Interviewer: The target is the uncharacterized HTH-type transcriptional regulator MT0088 from Mycobacterium tuberculosis: MESEPLYKLKAEFFKTLAHPARIRILELLVERDRSVGELLSSDVGLESSNLSQQLGVLRRAGVVAARRDGNAMIYSIAAPDIAELLAVARKVLARVLSDRVAVLEDLRAGGSAT

The starting antibody Fv, numbered sequentially along each chain: VH: QVQLQESGPGLVKPSETLSLTCTVSGFSVRNFTVHWVRQAPGKGLEWLGVIYPDGMADYNTPFTSRLTISVDTSKNQFSLKLSSVTAADTAVYYCARDLFLYFDHWGQGTLVTVSS VL: EIVLTQSPDFQSVTPKEKVTITCRASQSVGDDLHWYQQKPDQSPKLLIKHASTLESGIPSRFSGSGSGTDFTLTINSLEAEDAATYYCQQGDDLPYTFGQGTKLEIK

Predicted starting complex, target first:
């Protein structure tokens, strides 16, 4: 049974991602898996409790996964499709802003992510 | 379509362990989290915990020492064990699927009575 | 832990009247506030998700509003089948929490 139209579910999914801290967390995890400590010391700029809450939202929404490695909790993107989604979003944003050179220069300078 | 069904003994003696199974169909357990919620007779809903696809769980604070939630992905089954039960643990127990921070599907619930 | 307080605890209402139930959160939950209907001896049933989005298959007489800490469930023109207990739930942080419930009866 398909009780909910897909376009409505897509809207809910995008709403879950529509938070700057969540986007930045995902960008960092696309680059490589990271511990909570690494995320705390990153440019996400969140305190421990707020980071835990944001990671929890992403995890319950099925966008990130966690695993234990010794005493560390390691986070990763739940699927490579998340990386593809972020890459396409970046490409679309570059076109919409009509400032492709500036965006590309920022990305090459190694600004935020890679 | 999406279905969740709780099962287990309806009667448990005090101090023993309450054991329940939630069998799911119509979705992949790898893509969703399943939560346990209970409701004492005549009372409200109480969240117990969540199990993630990787087998880790988070528990509501009062239950962290007594509650274990697990998943067997090969059987599409989730399990709940609550140790050292008392009459206060008498409730209808539900498993529910979390979609986007809300529960879109619930099992029918199973009543567990803790009595001598 | 985020405490959700519903008001009223109980309401007796004449059919066709408008019903309003409120839910107040002890801290902001954004729009991660959801509403359920539970009839006697039944599982909860999702009505409203993310404060104001109606679940597919739910009658349009139900609506939700609010954000942050103050939320409202509204039933326009109550039907007899709407007699039930209503719960709000927040999904913003663990543990997930529910309001204490509002029991709605038909006069």
């Amino acid at each position: 049974m398909e009780s909910e139209p897909l376009y409505k579910l897509k809207a809910e999914f995008f709403k879950t991602l529509a938070h700057p801290a969540r986007i930045r967390i995902l960008e960092l995890l696309v680059e490589r898996d990271r511990s909570v400590g690494e995320l705390l010391s990153s440019d996400v700029g969140l305190e421990s409790s707020n980071l835990s809450q944001q990671l929890g939202v992403l995890r319950r929404a099925g966008v990130v996964a966690a695993r234990r490695d010794g005493n560390a909790m390691i986070y990763s993107i739940a699927a490579p499709d998340i990386a593809e989604l972020l890459a396409v979003a970046r490409k679309v944003l570059a076109r919409v802003l009509s400032d492709r050179v500036a965006v590309l220069e920022d990305l090459r300078a190694g600004g935020s992510a890679t | 379509q999406v279905q969740l069904q709780e099962s287990g003994p309806g009667l448990v003696k005090p101090s023993e362990t309450l054991s329940l199974t939630c069998t799911v169909s119509g979705f992949s357990v790898r893509n969703f989290t399943v939560h346990w919620v209970r409701q004492a007779p005549g009372k409200g809903l109480e969240w117990l915990g969540v199990i993630y696809p990787d087998g880790m769980a988070d528990y509501n604070t009062p239950f962290t020492s007594r509650l274990t939630i697990s998943v067997d992905t090969s059987k599409n089954q989730f399990s709940l064990k609550l140790s050292s039960v008392t009459a206060a643990d008498t409730a209808v127990y539900y498993c529910a699927r979390d979609l986007f921070l809300y529960f879109d599907h619930w099992g029918q619930g199973t009543l567990v009575t803790v009595s001598s | 832990e985020i405490v959700l307080t519903q008001s009223p605890d109980f309401q007796s209402v004449t059919p066709k009247e408008k019903v309003t139930i409120t839910c107040r959160a002890s801290q902001s939950v954004g729009d991660d506030l959801h509403w359920y209907q539970q009839k006697p001896d039944q599982s909860p049933k999702l009505l409203i998700k993310h404060a104001s989005t109606l679940e597919s298959g739910i009658p349009s007489r139900f609506s939700g509003s609010g954000s942050g800490t103050d939320f409202t469930l509204t039933i326009n023109s109550l039907e007899a089948e709407d007699a039930a207990t209503y719960y709000c739930q927040q999904g913003d942080d663990l543990p997930y929490t529910f309001g204490q419930g509002t029991k709605l009866e038909i006069k």

Designer: Every structure and binding outcome here is computed, not measured.

Interviewer: VH L101 in CDR-H3 rests against target V57, and VL D31 in CDR-L1 salt-bridges target K15. What happens to affinity with L101->E and D31->Y?

Designer: Predicted affinity falls sharply, and no reliable pose emerges. Burying a charge or losing the salt bridge could be responsible.

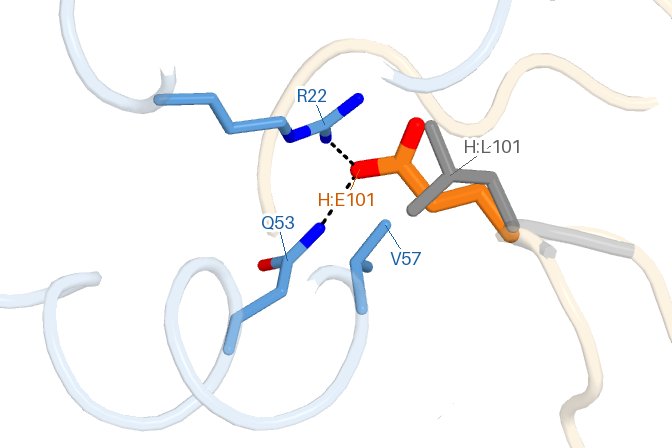
VH L101->E, old side chain gray and new orange, with target R22, Q53 and V57 in blue. Only one of the repeated predictions is pictured each time, with dashes for its possible hydrogen bonds; some don't hold up in repeat predictions, and the text doesn't count them.

Interviewer: VH Y52 in CDR-H2 touches target R59, and VL H50 in CDR-L2 touches target E12. Would Y52->Q with H50->K bind less well?

Designer: Yes, far less well, by prediction. The placement is uncertain, but either ring may provide packing that a flexible side chain cannot.

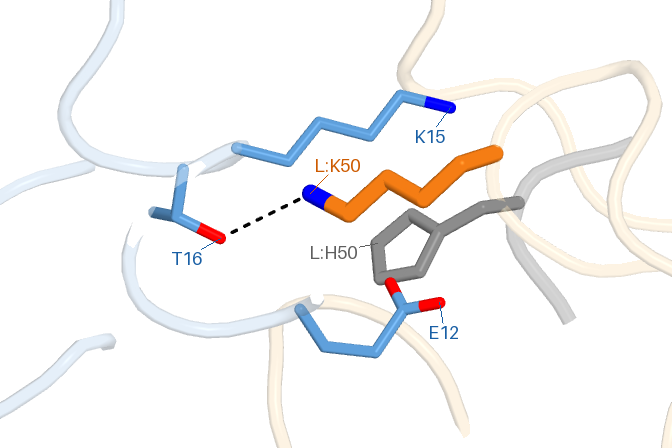
VL H50->K with target E12, K15 and T16.

Interviewer: VH T33 in CDR-H1 grazes target R59 and R60, while VH M56 in CDR-H2 lies against target A66, R67 and M73. Are T33->V and M56->G likely to be harmful?

Designer: No, they are predicted to help, and this becomes the working design. V33 packs against target R60, while G56 only brushes R59. Better nonpolar packing may outweigh the lost methionine contacts, though neither substitution can be credited alone.

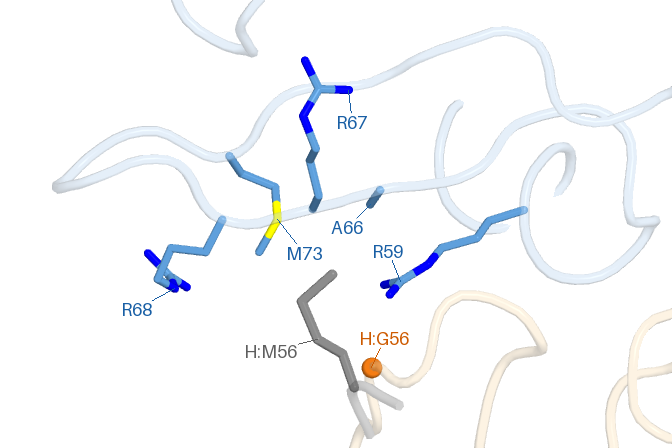
VH M56->G with target R59, A66, R67, R68 and M73.

Interviewer: VH F100 in CDR-H3 contacts target E12 and F13, and VL D93 in CDR-L3 contacts target Q53. Do F100->R and D93->L do anything to binding?

Designer: Yes, they greatly weaken predicted binding, leaving no trustworthy pose. Arginine may suit the spot beside target F13 poorly, but the leucine could also contribute.

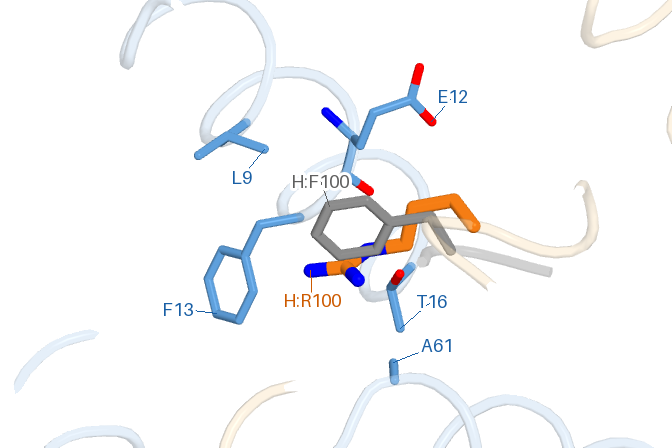
VH F100->R with target L9, E12, F13, T16 and A61.

Interviewer: VH L101 now touches target V57 and R60. Does L101->M make the binder stick better?

Designer: Yes, modelled binding improves, so it carries forward. Methionine keeps both contacts and reaches target A61, while VL H50 gains a hydrogen bond to target E12. A longer, flexible, nonpolar chain probably fits this helical patch better.

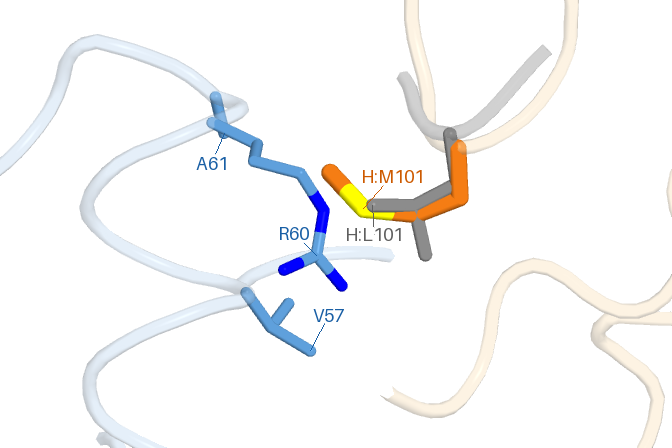
VH L101->M with target V57, R60 and A61.

Interviewer: VH V33 sits against target R60. Does the V33->Y design hold on more tightly?

Designer: Seemingly not; its predicted grip loosens greatly. Tyrosine still touches target R60 and hydrogen-bonds to the R59 and R60 backbone, while VL H50 loses its hydrogen bond. These contacts don't explain such a drop; perhaps the ring is too bulky.

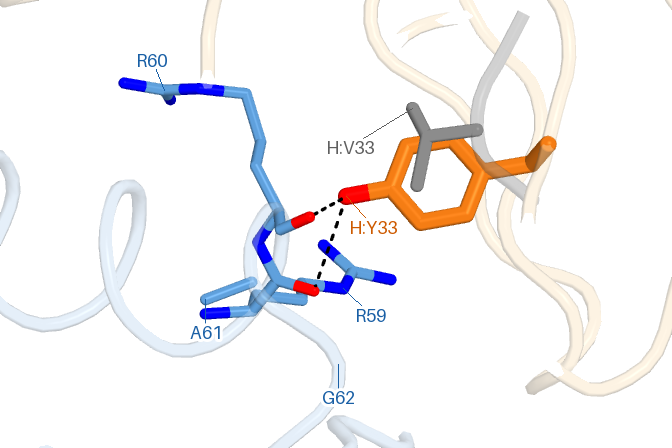
VH V33->Y with target R59, R60, A61 and G62.

Interviewer: VL D92 in CDR-L3 hydrogen-bonds to target Q53 through backbone and side chain. What happens to affinity with D92->N?

Designer: Predicted affinity holds steady, and the working design keeps aspartate. The backbone bond survives without the side-chain bond, suggesting the latter adds little.

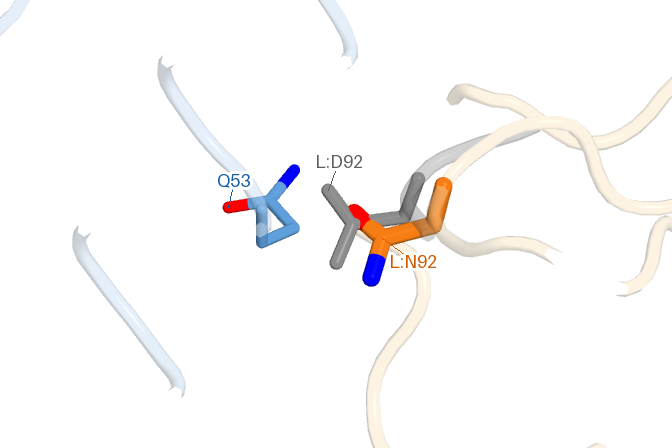
VL D92->N with target Q53.

Interviewer: VH H105 in CDR-H3 touches target M1. VL H50 hydrogen-bonds to target E12 and touches K15. Would H105->W with H50->R bind less well?

Designer: No, about as well in the prediction, and neither is kept. Tryptophan still touches target M1. Arginine salt-bridges target E12 but sits against positive K15, and VH Y102 loses its hydrogen bond to E12, so the effects may cancel.

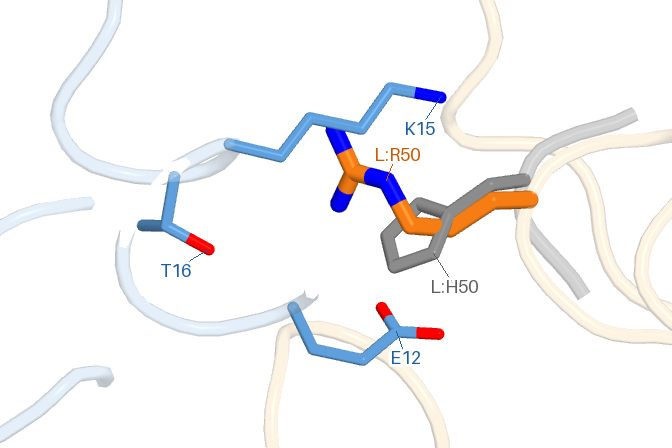
VL H50->R with target E12, K15 and T16.

Interviewer: VH Y52 leans on target R59 and R60, and VH M101 on target V57, R60 and A61. Are Y52->G and M101->Q likely to be harmful?

Designer: Yes, they are predicted to be very harmful, with no dependable pose. Glycine removes the ring and glutamine brings polarity to a largely nonpolar patch; either could explain it.

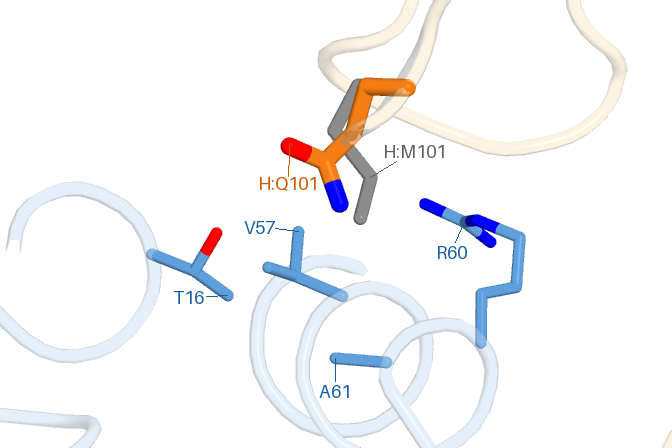
VH M101->Q with target T16, V57, R60 and A61.

Interviewer: VH F103 in CDR-H3 has no consistent target contact. Does F103->L do anything at all?

Designer: Yes, it slightly strengthens computed binding and joins the working design. Leucine makes no lasting contact either, and VL H50 loses its hydrogen bond to target E12, so contacts don't explain the gain.

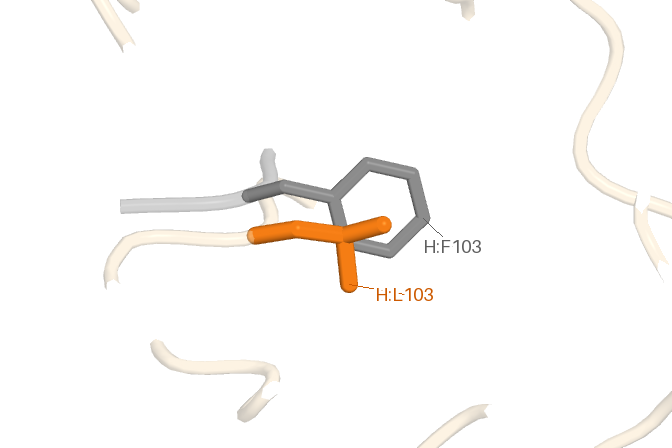
VH F103->L, with no target residue near enough to draw.

Interviewer: VH G56 skims target R59, and the backbone of VL G91 in CDR-L3 hydrogen-bonds to target R60. Do G56->K and G91->S make the binder stick better?

Designer: No, expected binding is much worse, and the pose is unresolved. Lysine may repel target R59, or serine may disturb the loop holding R60.

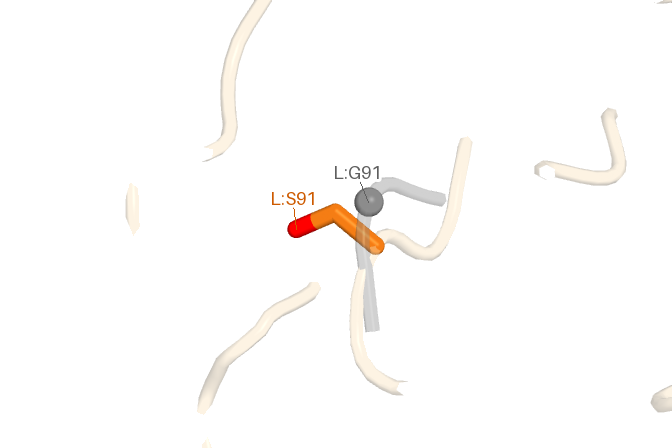
VL G91->S, with no target residue near enough to draw.

Interviewer: VL Y96 in CDR-L3 packs against target R60 and hydrogen-bonds to it. Does the Y96->L design hold on more tightly?

Designer: Seemingly not; its modelled grip is far looser. Leucine hardly reaches target R60, VL L94 loses that contact, and VH M101 leaves target A61. Tyrosine's reach and hydroxyl probably organize this area.

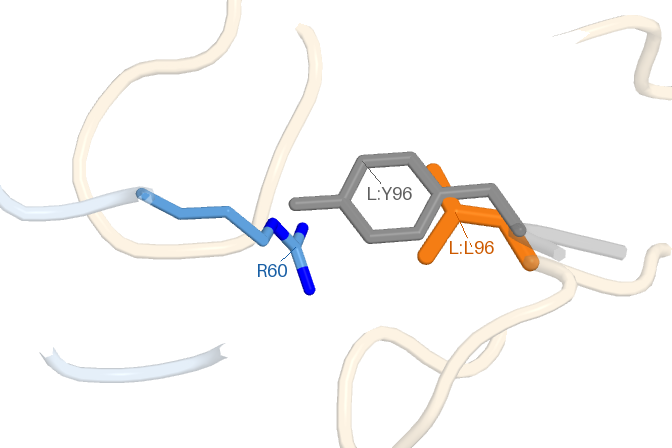
VL Y96->L with target R60.

Interviewer: VL D93 lies against target Q53. What happens to affinity with D93->N?

Designer: Computed affinity stays about level, so the working design stands. The similarly shaped asparagine keeps the contact, suggesting the charge is dispensable.

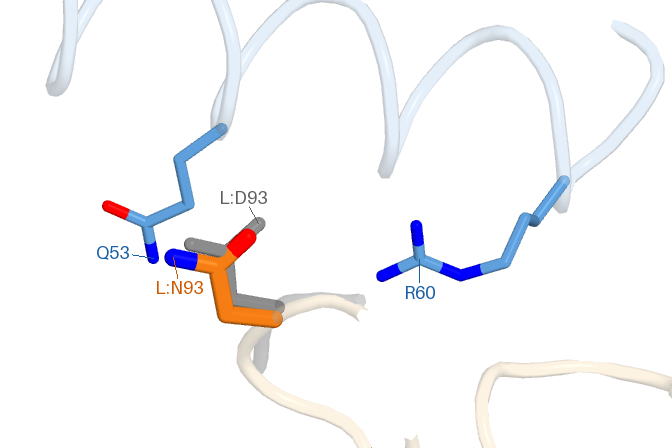
VL D93->N with target Q53 and R60.

Interviewer: Returning to VL Y96, with its ring and hydroxyl on target R60, would Y96->D bind less well?

Designer: Yes, predicted binding is weaker. Both VL D96 and VH D98 gain salt bridges to target R60, but VH Y52, VH M101 and VL K49 lose some packing. Charge pairing apparently cannot replace the tyrosine's fit.

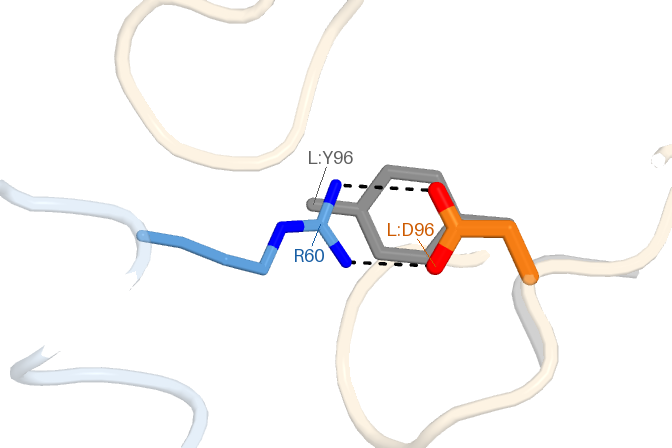
VL Y96->D with target R60.

Interviewer: VH H35 in CDR-H1 just grazes target R60, which VL G91 holds through its backbone. Are H35->K and G91->W likely to be harmful?

Designer: Yes, severely so in the prediction, and no credible pose results. Lysine might repel target R60, and tryptophan might crowd it out.

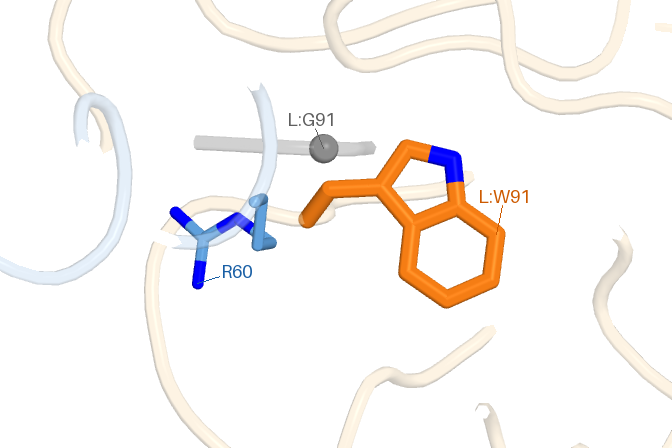
VL G91->W with target R60.

Interviewer: Which design comes out best?

Designer: The one carrying VH T33->V, M56->G, L101->M and F103->L, predicted to bind far better than the start: VH: QVQLQESGPGLVKPSETLSLTCTVSGFSVRNFVVHWVRQAPGKGLEWLGVIYPDGGADYNTPFTSRLTISVDTSKNQFSLKLSSVTAADTAVYYCARDLFMYLDHWGQGTLVTVSS VL: EIVLTQSPDFQSVTPKEKVTITCRASQSVGDDLHWYQQKPDQSPKLLIKHASTLESGIPSRFSGSGSGTDFTLTINSLEAEDAATYYCQQGDDLPYTFGQGTKLEIK

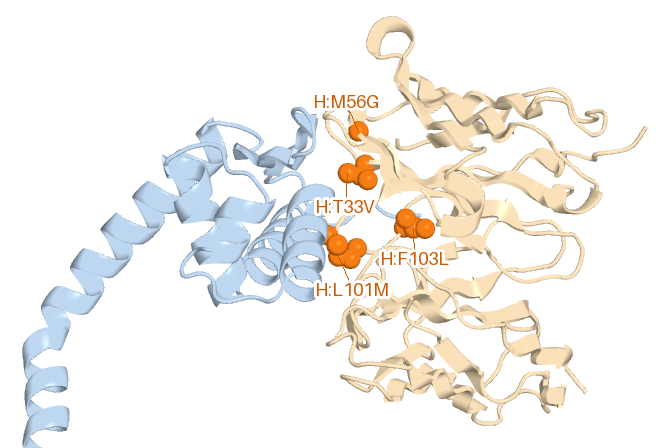
The final complex, target pale blue and binder pale orange, with substituted side chains as orange spheres.

Interviewer: What does this target want from a binder?

Designer: The predictions favor a close fit around target R60: tyrosine at VL 96, a compact residue like valine at VH 33, and flexible, nonpolar methionine at VH 101. Leucine at VH 103 helps slightly. Aromatics at VH 52 and 100 and glycine at VL 91 look worth keeping, though that evidence comes from paired substitutions.

Around this core, the modelled charges pair up: VH D54 and D58 with target R59, VL D31 with target K15, and VL K49 with target E4 and E12. VL 92 and 93 each tolerate asparagine.

The predictions argue against tyrosine at VH 33, against trading VL Y96 for leucine or aspartate and, less certainly, against polar residues at VH 101 or positive charges beside target R59 and R60.